The target was a STAS/SEC14 domain-containing protein from Bosea, possibly a single domain of it: MFEILAAPDHVAAYRLTGTLTEADLDGVVADLEDRLSRHEKLGILADLTGFEDMTFRAGLKDVRYGLSMVRRLKRFPREAVVTDKGWIESFAAIANPIIPHVEVKCFKPAEFDAALAWASEIEGGPEA

The starting binder was a nanobody (VHH), numbered here sequentially along its chain: QLQLQESGPGLVKPSETLSLTCTVSGGSISLFYSAWSWIRQPPGKGLEWIGHIFAIGITNYNPSLENRVTISVDTSKNQFSLKLSSVTAADTAVYYCARGVLLFGVVAYSKYRGQGTLVTVSS

The site was largely hydrophobic. The binder's CDR3 lay against target Leu16, Leu20, Phe51 and Met54, with acidic Glu52 and Asp53 alongside. CDR1 covered the target helix bearing Phe56, while framework residues met target Trp87. All structures and binding changes were computed from modelled interfaces, and none was measured. Below, edited residues belong to the binder, and the partners they touched belong to the target.

L103G+V107I changed a leucine that touched Leu20, Phe51 and Met54 and a valine with no steady partner. Predicted affinity fell sharply from the start, and the binder could not be placed reliably. Glycine probably left a hydrophobic space unfilled, although the edits were not separated.

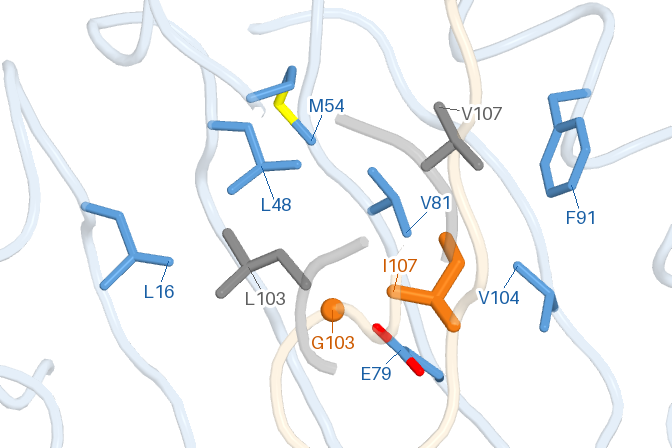
L103G+V107I is shown near target Leu48, Met54 and Phe91, with old side chains gray, new ones orange and target residues blue. The close-ups each come from a single predicted structure, whose polar contacts are dashed; the discussion ignores those that don't recur across predictions.

V107G+K111R replaced that valine and Lys111, which held Glu52 through a salt bridge and a backbone hydrogen bond. The design ranked far lower. Gly107 only grazed the Phe91 region, and Arg111 kept the hydrogen bond but lost the salt bridge, a possible cost.

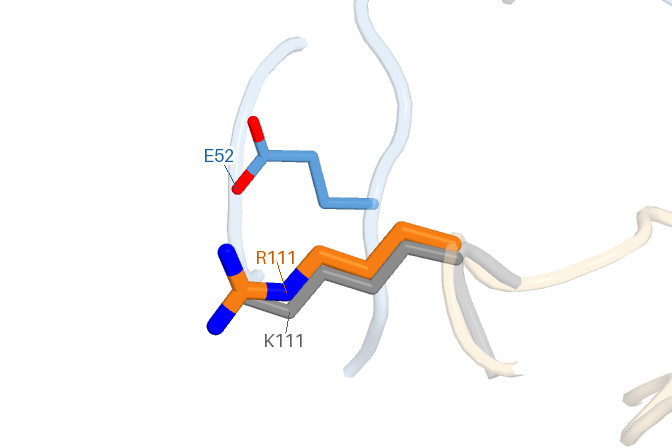
K111R is shown beside target Glu52.

L31G+K111R paired the same lysine edit with removal of a CDR1 side chain resting on Phe56. It came out far behind in the prediction. This time Arg111 kept the salt bridge but lost the backbone bond, suggesting that arginine could not easily provide both. Gly31 had no steady partner.

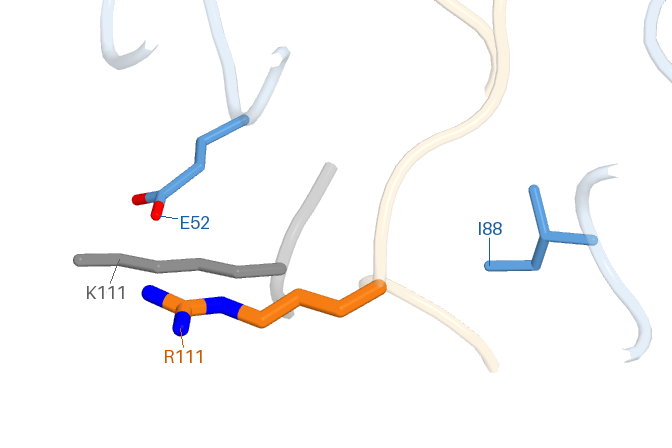
K111R is shown with target Glu52 and Ile88.

A108Y+Y109R altered an alanine against Phe51 and a tyrosine against Lys85, Trp87 and Ile88. Predicted affinity fell steeply. Tyr108 gained Leu48, Val81 and a hydrogen bond to Glu79, but Arg109 lost Ile88. Placing a positive charge beside Lys85 may have helped cancel those gains.

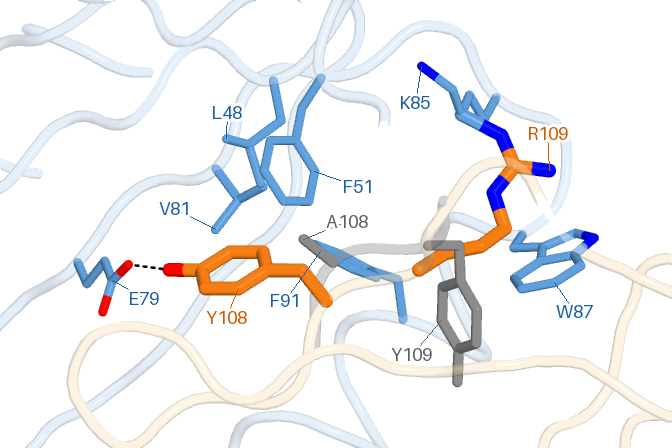
A108Y+Y109R is shown among target Phe51, Glu79, Lys85 and Trp87.

R99K+V106F changed an arginine salt-bridged to Asp53 and a valine touching target Val104. The design ranked higher and became the current lead, so both edits were carried forward. Lys99 preserved the bridge, while Phe106 reached Leu48, Glu79 and Val81. The ring's broader packing was the likelier benefit, though neither edit was tested alone.

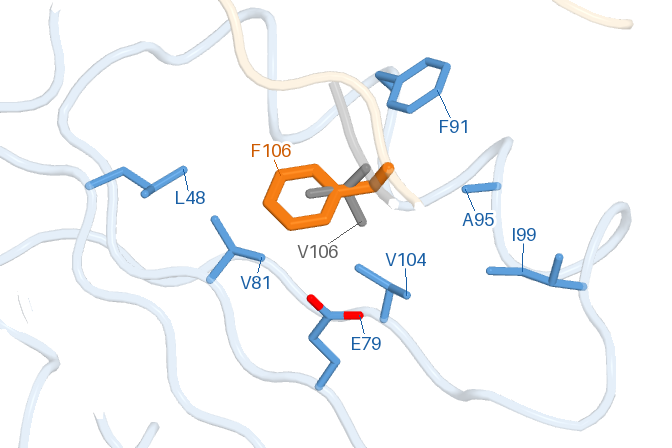
V106F is shown with target Leu48, Glu79, Val81 and Val104.

In the current lead, Tyr33 lay against Phe56 and Gly59 and hydrogen-bonded to the Met54 backbone, while Val107 touched Phe91. With Y33G+V107F, predicted affinity fell sharply. Phe107 found no additional partner and Gly33 held none steadily, so losing the tyrosine probably uncovered the target helix without compensation.

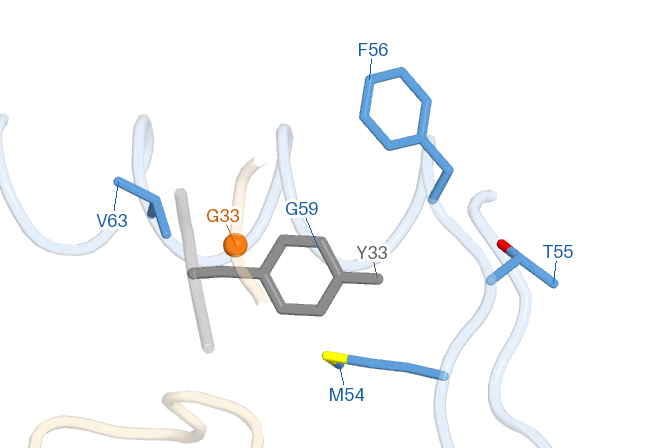
Y33G is shown near target Met54, Phe56 and Gly59.

L31W+Y33F edited the same tyrosine and the leucine on Phe56. It came out ahead in the prediction and became the current lead. Trp31 spanned Thr55 and Phe56, and Phe33 retained Phe56 and Gly59 without the hydrogen bond. The hydroxyl thus seemed dispensable in this pairing, and the broad indole may have improved coverage.

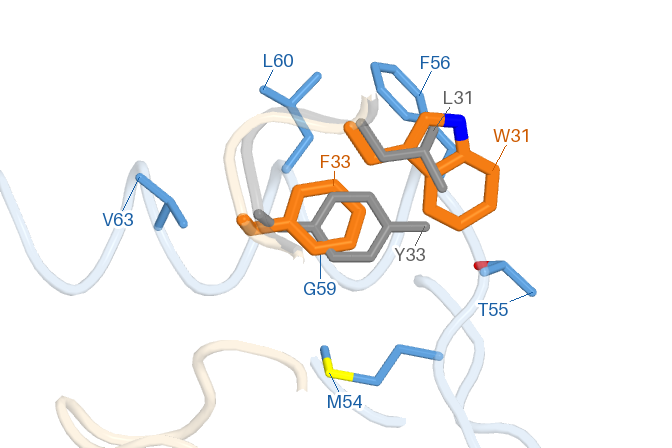
L31W+Y33F is shown with target Met54, Thr55, Phe56 and Gly59.

L103T+F104K replaced neighbours in CDR3. Leu103 touched Leu20, Leu48, Phe51 and Met54, while Phe104 sat among Tyr14, Leu16, Val28 and Ala46, its backbone bonded to Asp62. The design ranked far lower and had no reliable binding geometry. Polar and charged groups would be costly to bury in such nonpolar surroundings.

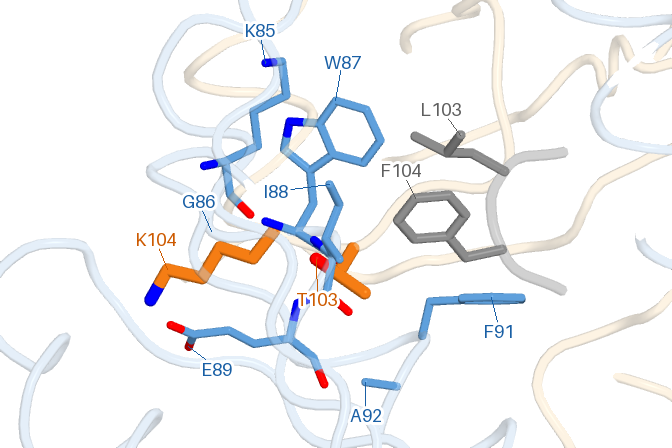
L103T+F104K is laid onto the earlier design's pose, with target Lys85, Trp87, Ile88 and Phe91 drawn.

F32W+H52F changed a phenylalanine on Leu60 and Val63 and a CDR2 histidine on Phe91. Predicted affinity fell markedly. Trp32 kept only Val63, and Phe52 met Ile98 instead of Phe91. Binder Leu103 and Phe104 also lost contacts, suggesting that the larger rings disturbed the seating of CDR3.

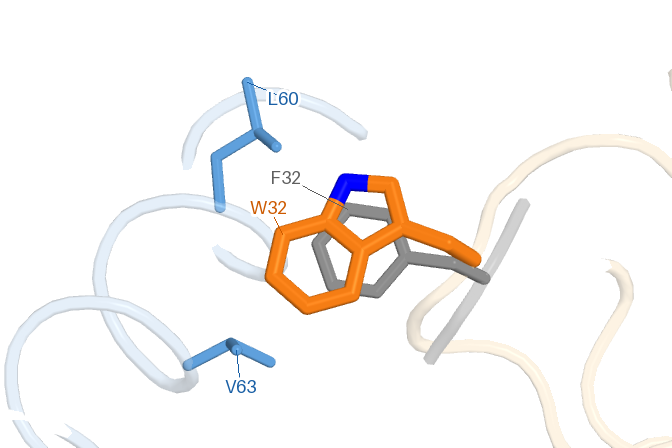
F32W is shown beside target Leu60 and Val63.

W31L+F33G exchanged the CDR1 rings covering Thr55, Phe56 and Gly59. It came out far behind in the prediction. Leu31 reached only Phe56 and Gly33 had no lasting contact, again consistent with a need for aromatic cover here.

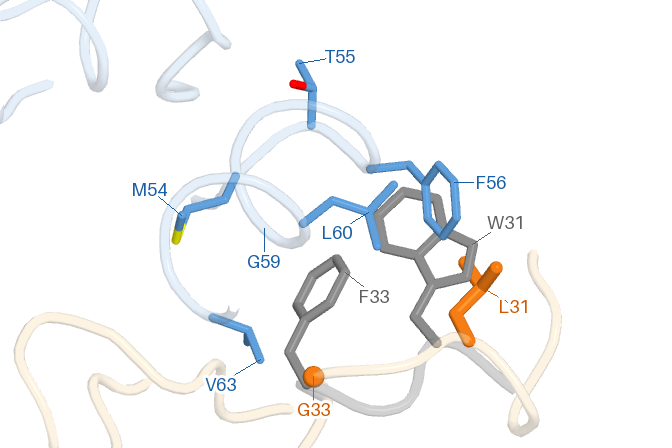
W31L+F33G is shown near target Thr55, Phe56 and Gly59.

F33G+F106V replaced the ring on Phe56 and Gly59 and the ring on Leu48, Glu79 and Val81. The design ranked lower. Gly33 merely brushed Val63, and Val106 returned to target Val104. Reduced packing was the likely cost, but the contacts did not clearly explain why this loss was milder than in the other Gly33 designs.

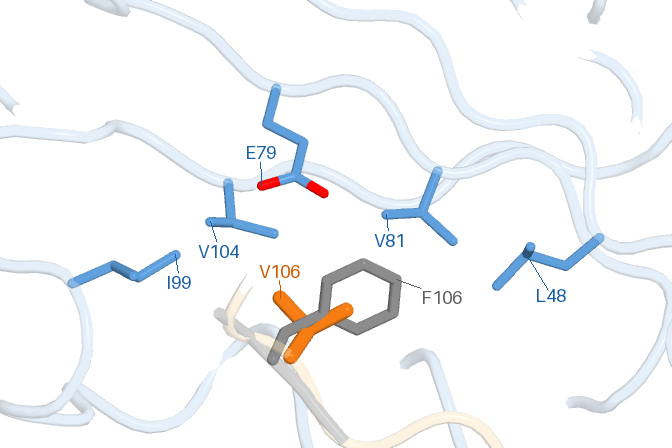
F106V is shown with target Leu48, Glu79, Val81 and Val104.

Y109F+S110Y altered the tyrosine on Trp87 and Ile88 and the serine against Asp53. Predicted affinity fell steeply, and no dependable arrangement of the complex emerged. Tyrosine may have been too bulky at position 110, though there were no contacts to confirm this.

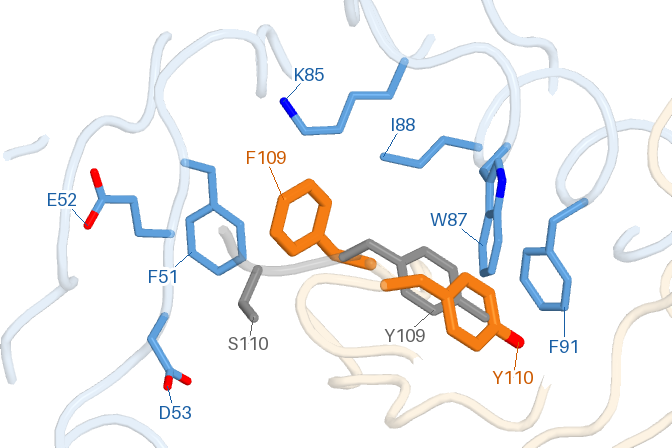
Y109F+S110Y is shown near target Asp53, Trp87 and Ile88.

L103R+Y112H changed the leucine among Leu20, Leu48, Phe51 and Met54 and a tyrosine against Asp53. The design ranked far lower, with its placement uncertain. A charged group in the leucine's hydrophobic niche was a plausible cause.

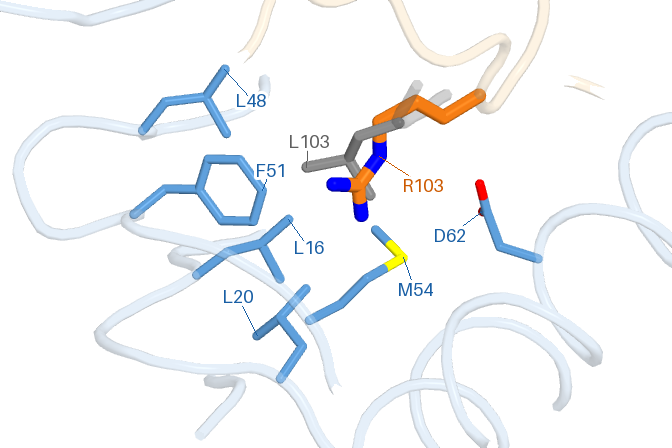
L103R is shown among target Leu20, Leu48, Phe51 and Met54.

G105K+S110T edited a glycine that skimmed target Ile99 and the serine on Asp53. It came out behind in the prediction. Lys105 formed a salt bridge with Glu79, and Thr110 touched Glu52 and Asp53. However, binder Leu103 lost Leu20 and Phe51, and binder Phe104 lost Tyr14. The new ion pair apparently did not repay the lost packing.

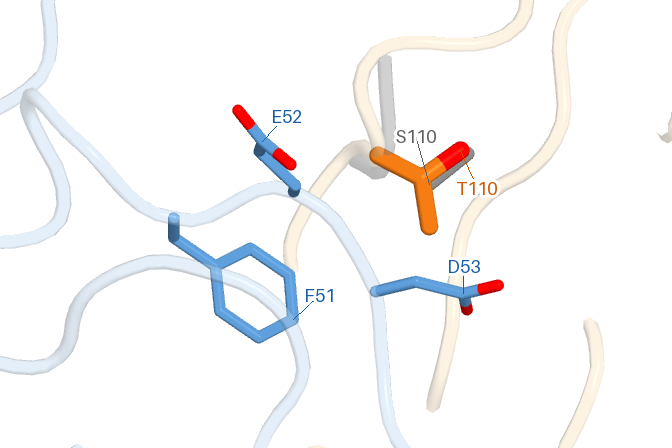
S110T is shown beside target Phe51, Glu52 and Asp53.

L103T+S110K replaced the leucine by Phe51 and Met54 and the serine by Asp53. Predicted affinity fell sharply, leaving no trustworthy pose. Shorter, polar threonine probably filled the niche poorly, and any attraction between lysine and the nearby acids seemed insufficient to compensate.

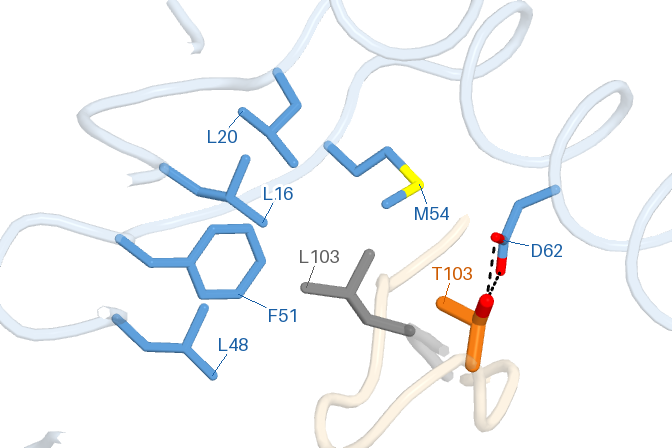
L103T is shown among target Leu20, Leu48, Phe51 and Met54.

W31Y+Y112K changed the indole on Thr55 and Phe56 and the tyrosine on Asp53. The design ranked far lower. Tyr31 kept only Phe56, and Lys112 found no steady partner despite the adjacent acid. Lost packing at either position could have contributed.

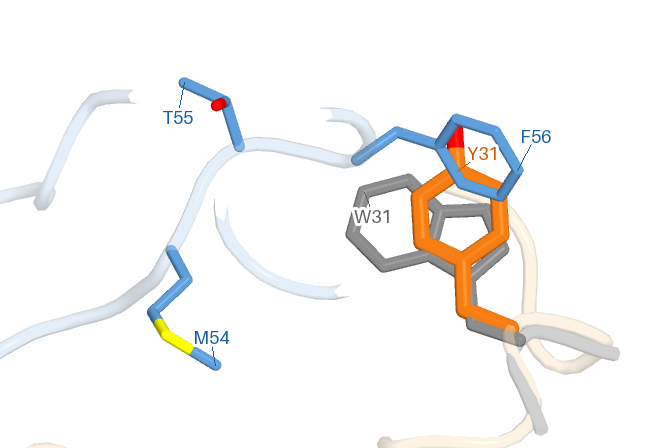
W31Y is shown with target Met54, Thr55 and Phe56.

F104R+Y109W replaced the ring among Tyr14, Leu16, Val28 and Ala46 and the tyrosine on Trp87 and Ile88. It came out far behind in the prediction. Trp109 kept its partners and added Lys85. Arg104 retained the backbone bond to Asp62 and bridged to Glu79, but vacated the hydrophobic pocket, probably the greater loss.

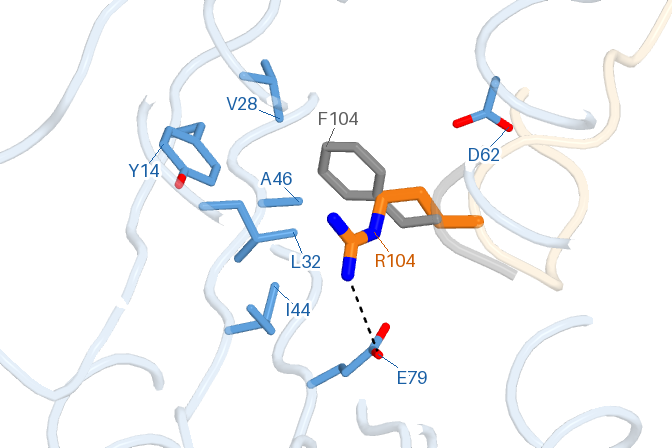
F104R is shown with target Tyr14, Val28, Ala46, Asp62 and Glu79.

Y61F+S110D altered a CDR2 tyrosine that grazed Ile94 and the serine against Asp53. Predicted affinity fell steeply, and the binder's position was unresolved. Repulsion between the new aspartate and target Glu52 and Asp53 offered a possible explanation.

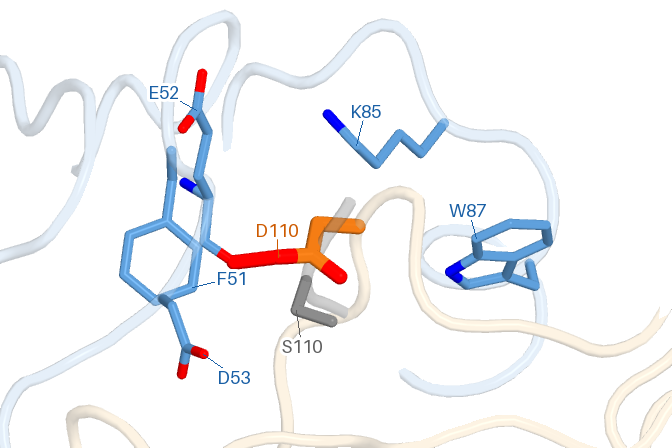
S110D is shown near target Phe51, Glu52 and Asp53.

The best design overall carried L31W+Y33F+R99K+V106F and ranked higher than the start, with moderate confidence in its predicted interface: QLQLQESGPGLVKPSETLSLTCTVSGGSISWFFSAWSWIRQPPGKGLEWIGHIFAIGITNYNPSLENRVTISVDTSKNQFSLKLSSVTAADTAVYYCAKGVLLFGFVAYSKYRGQGTLVTVSS

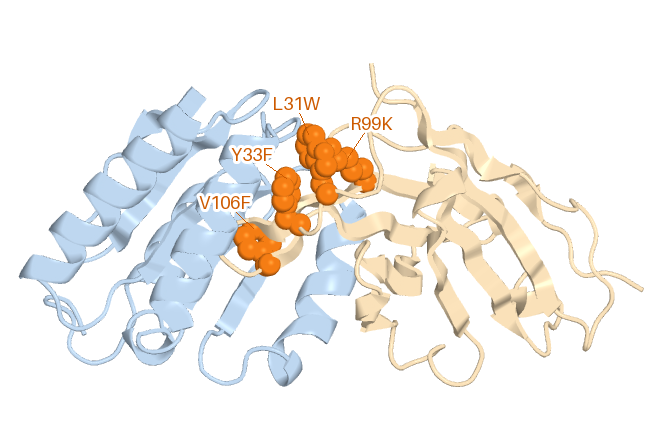
The whole final complex is shown with the target pale blue, the binder pale orange and side chains that differ from the start as orange spheres.

The predictions favored a hydrophobic CDR3 centre: Leu103 against target Phe51 and Met54, Phe104 in the pocket by Tyr14 and Val28, and Phe106 over Leu48 and Val81. They also favored aromatic CDR1 cover, with Trp31 and Phe33 on target Phe56 and Phe32 on Leu60 and Val63, while binder Tyr109 and the framework covered the Trp87 helix. At the acidic edge, the preferred arrangement paired binder Lys99 with Asp53 and Lys111 with Glu52, keeping Ser110 small and neutral. Because edits came in pairs, individual preferences remained inferences. The predictions disfavored designs with glycine at 33 or 103, polar or charged side chains at 103 or 104, arginine at 111, or salt bridges gained at the expense of hydrophobic packing.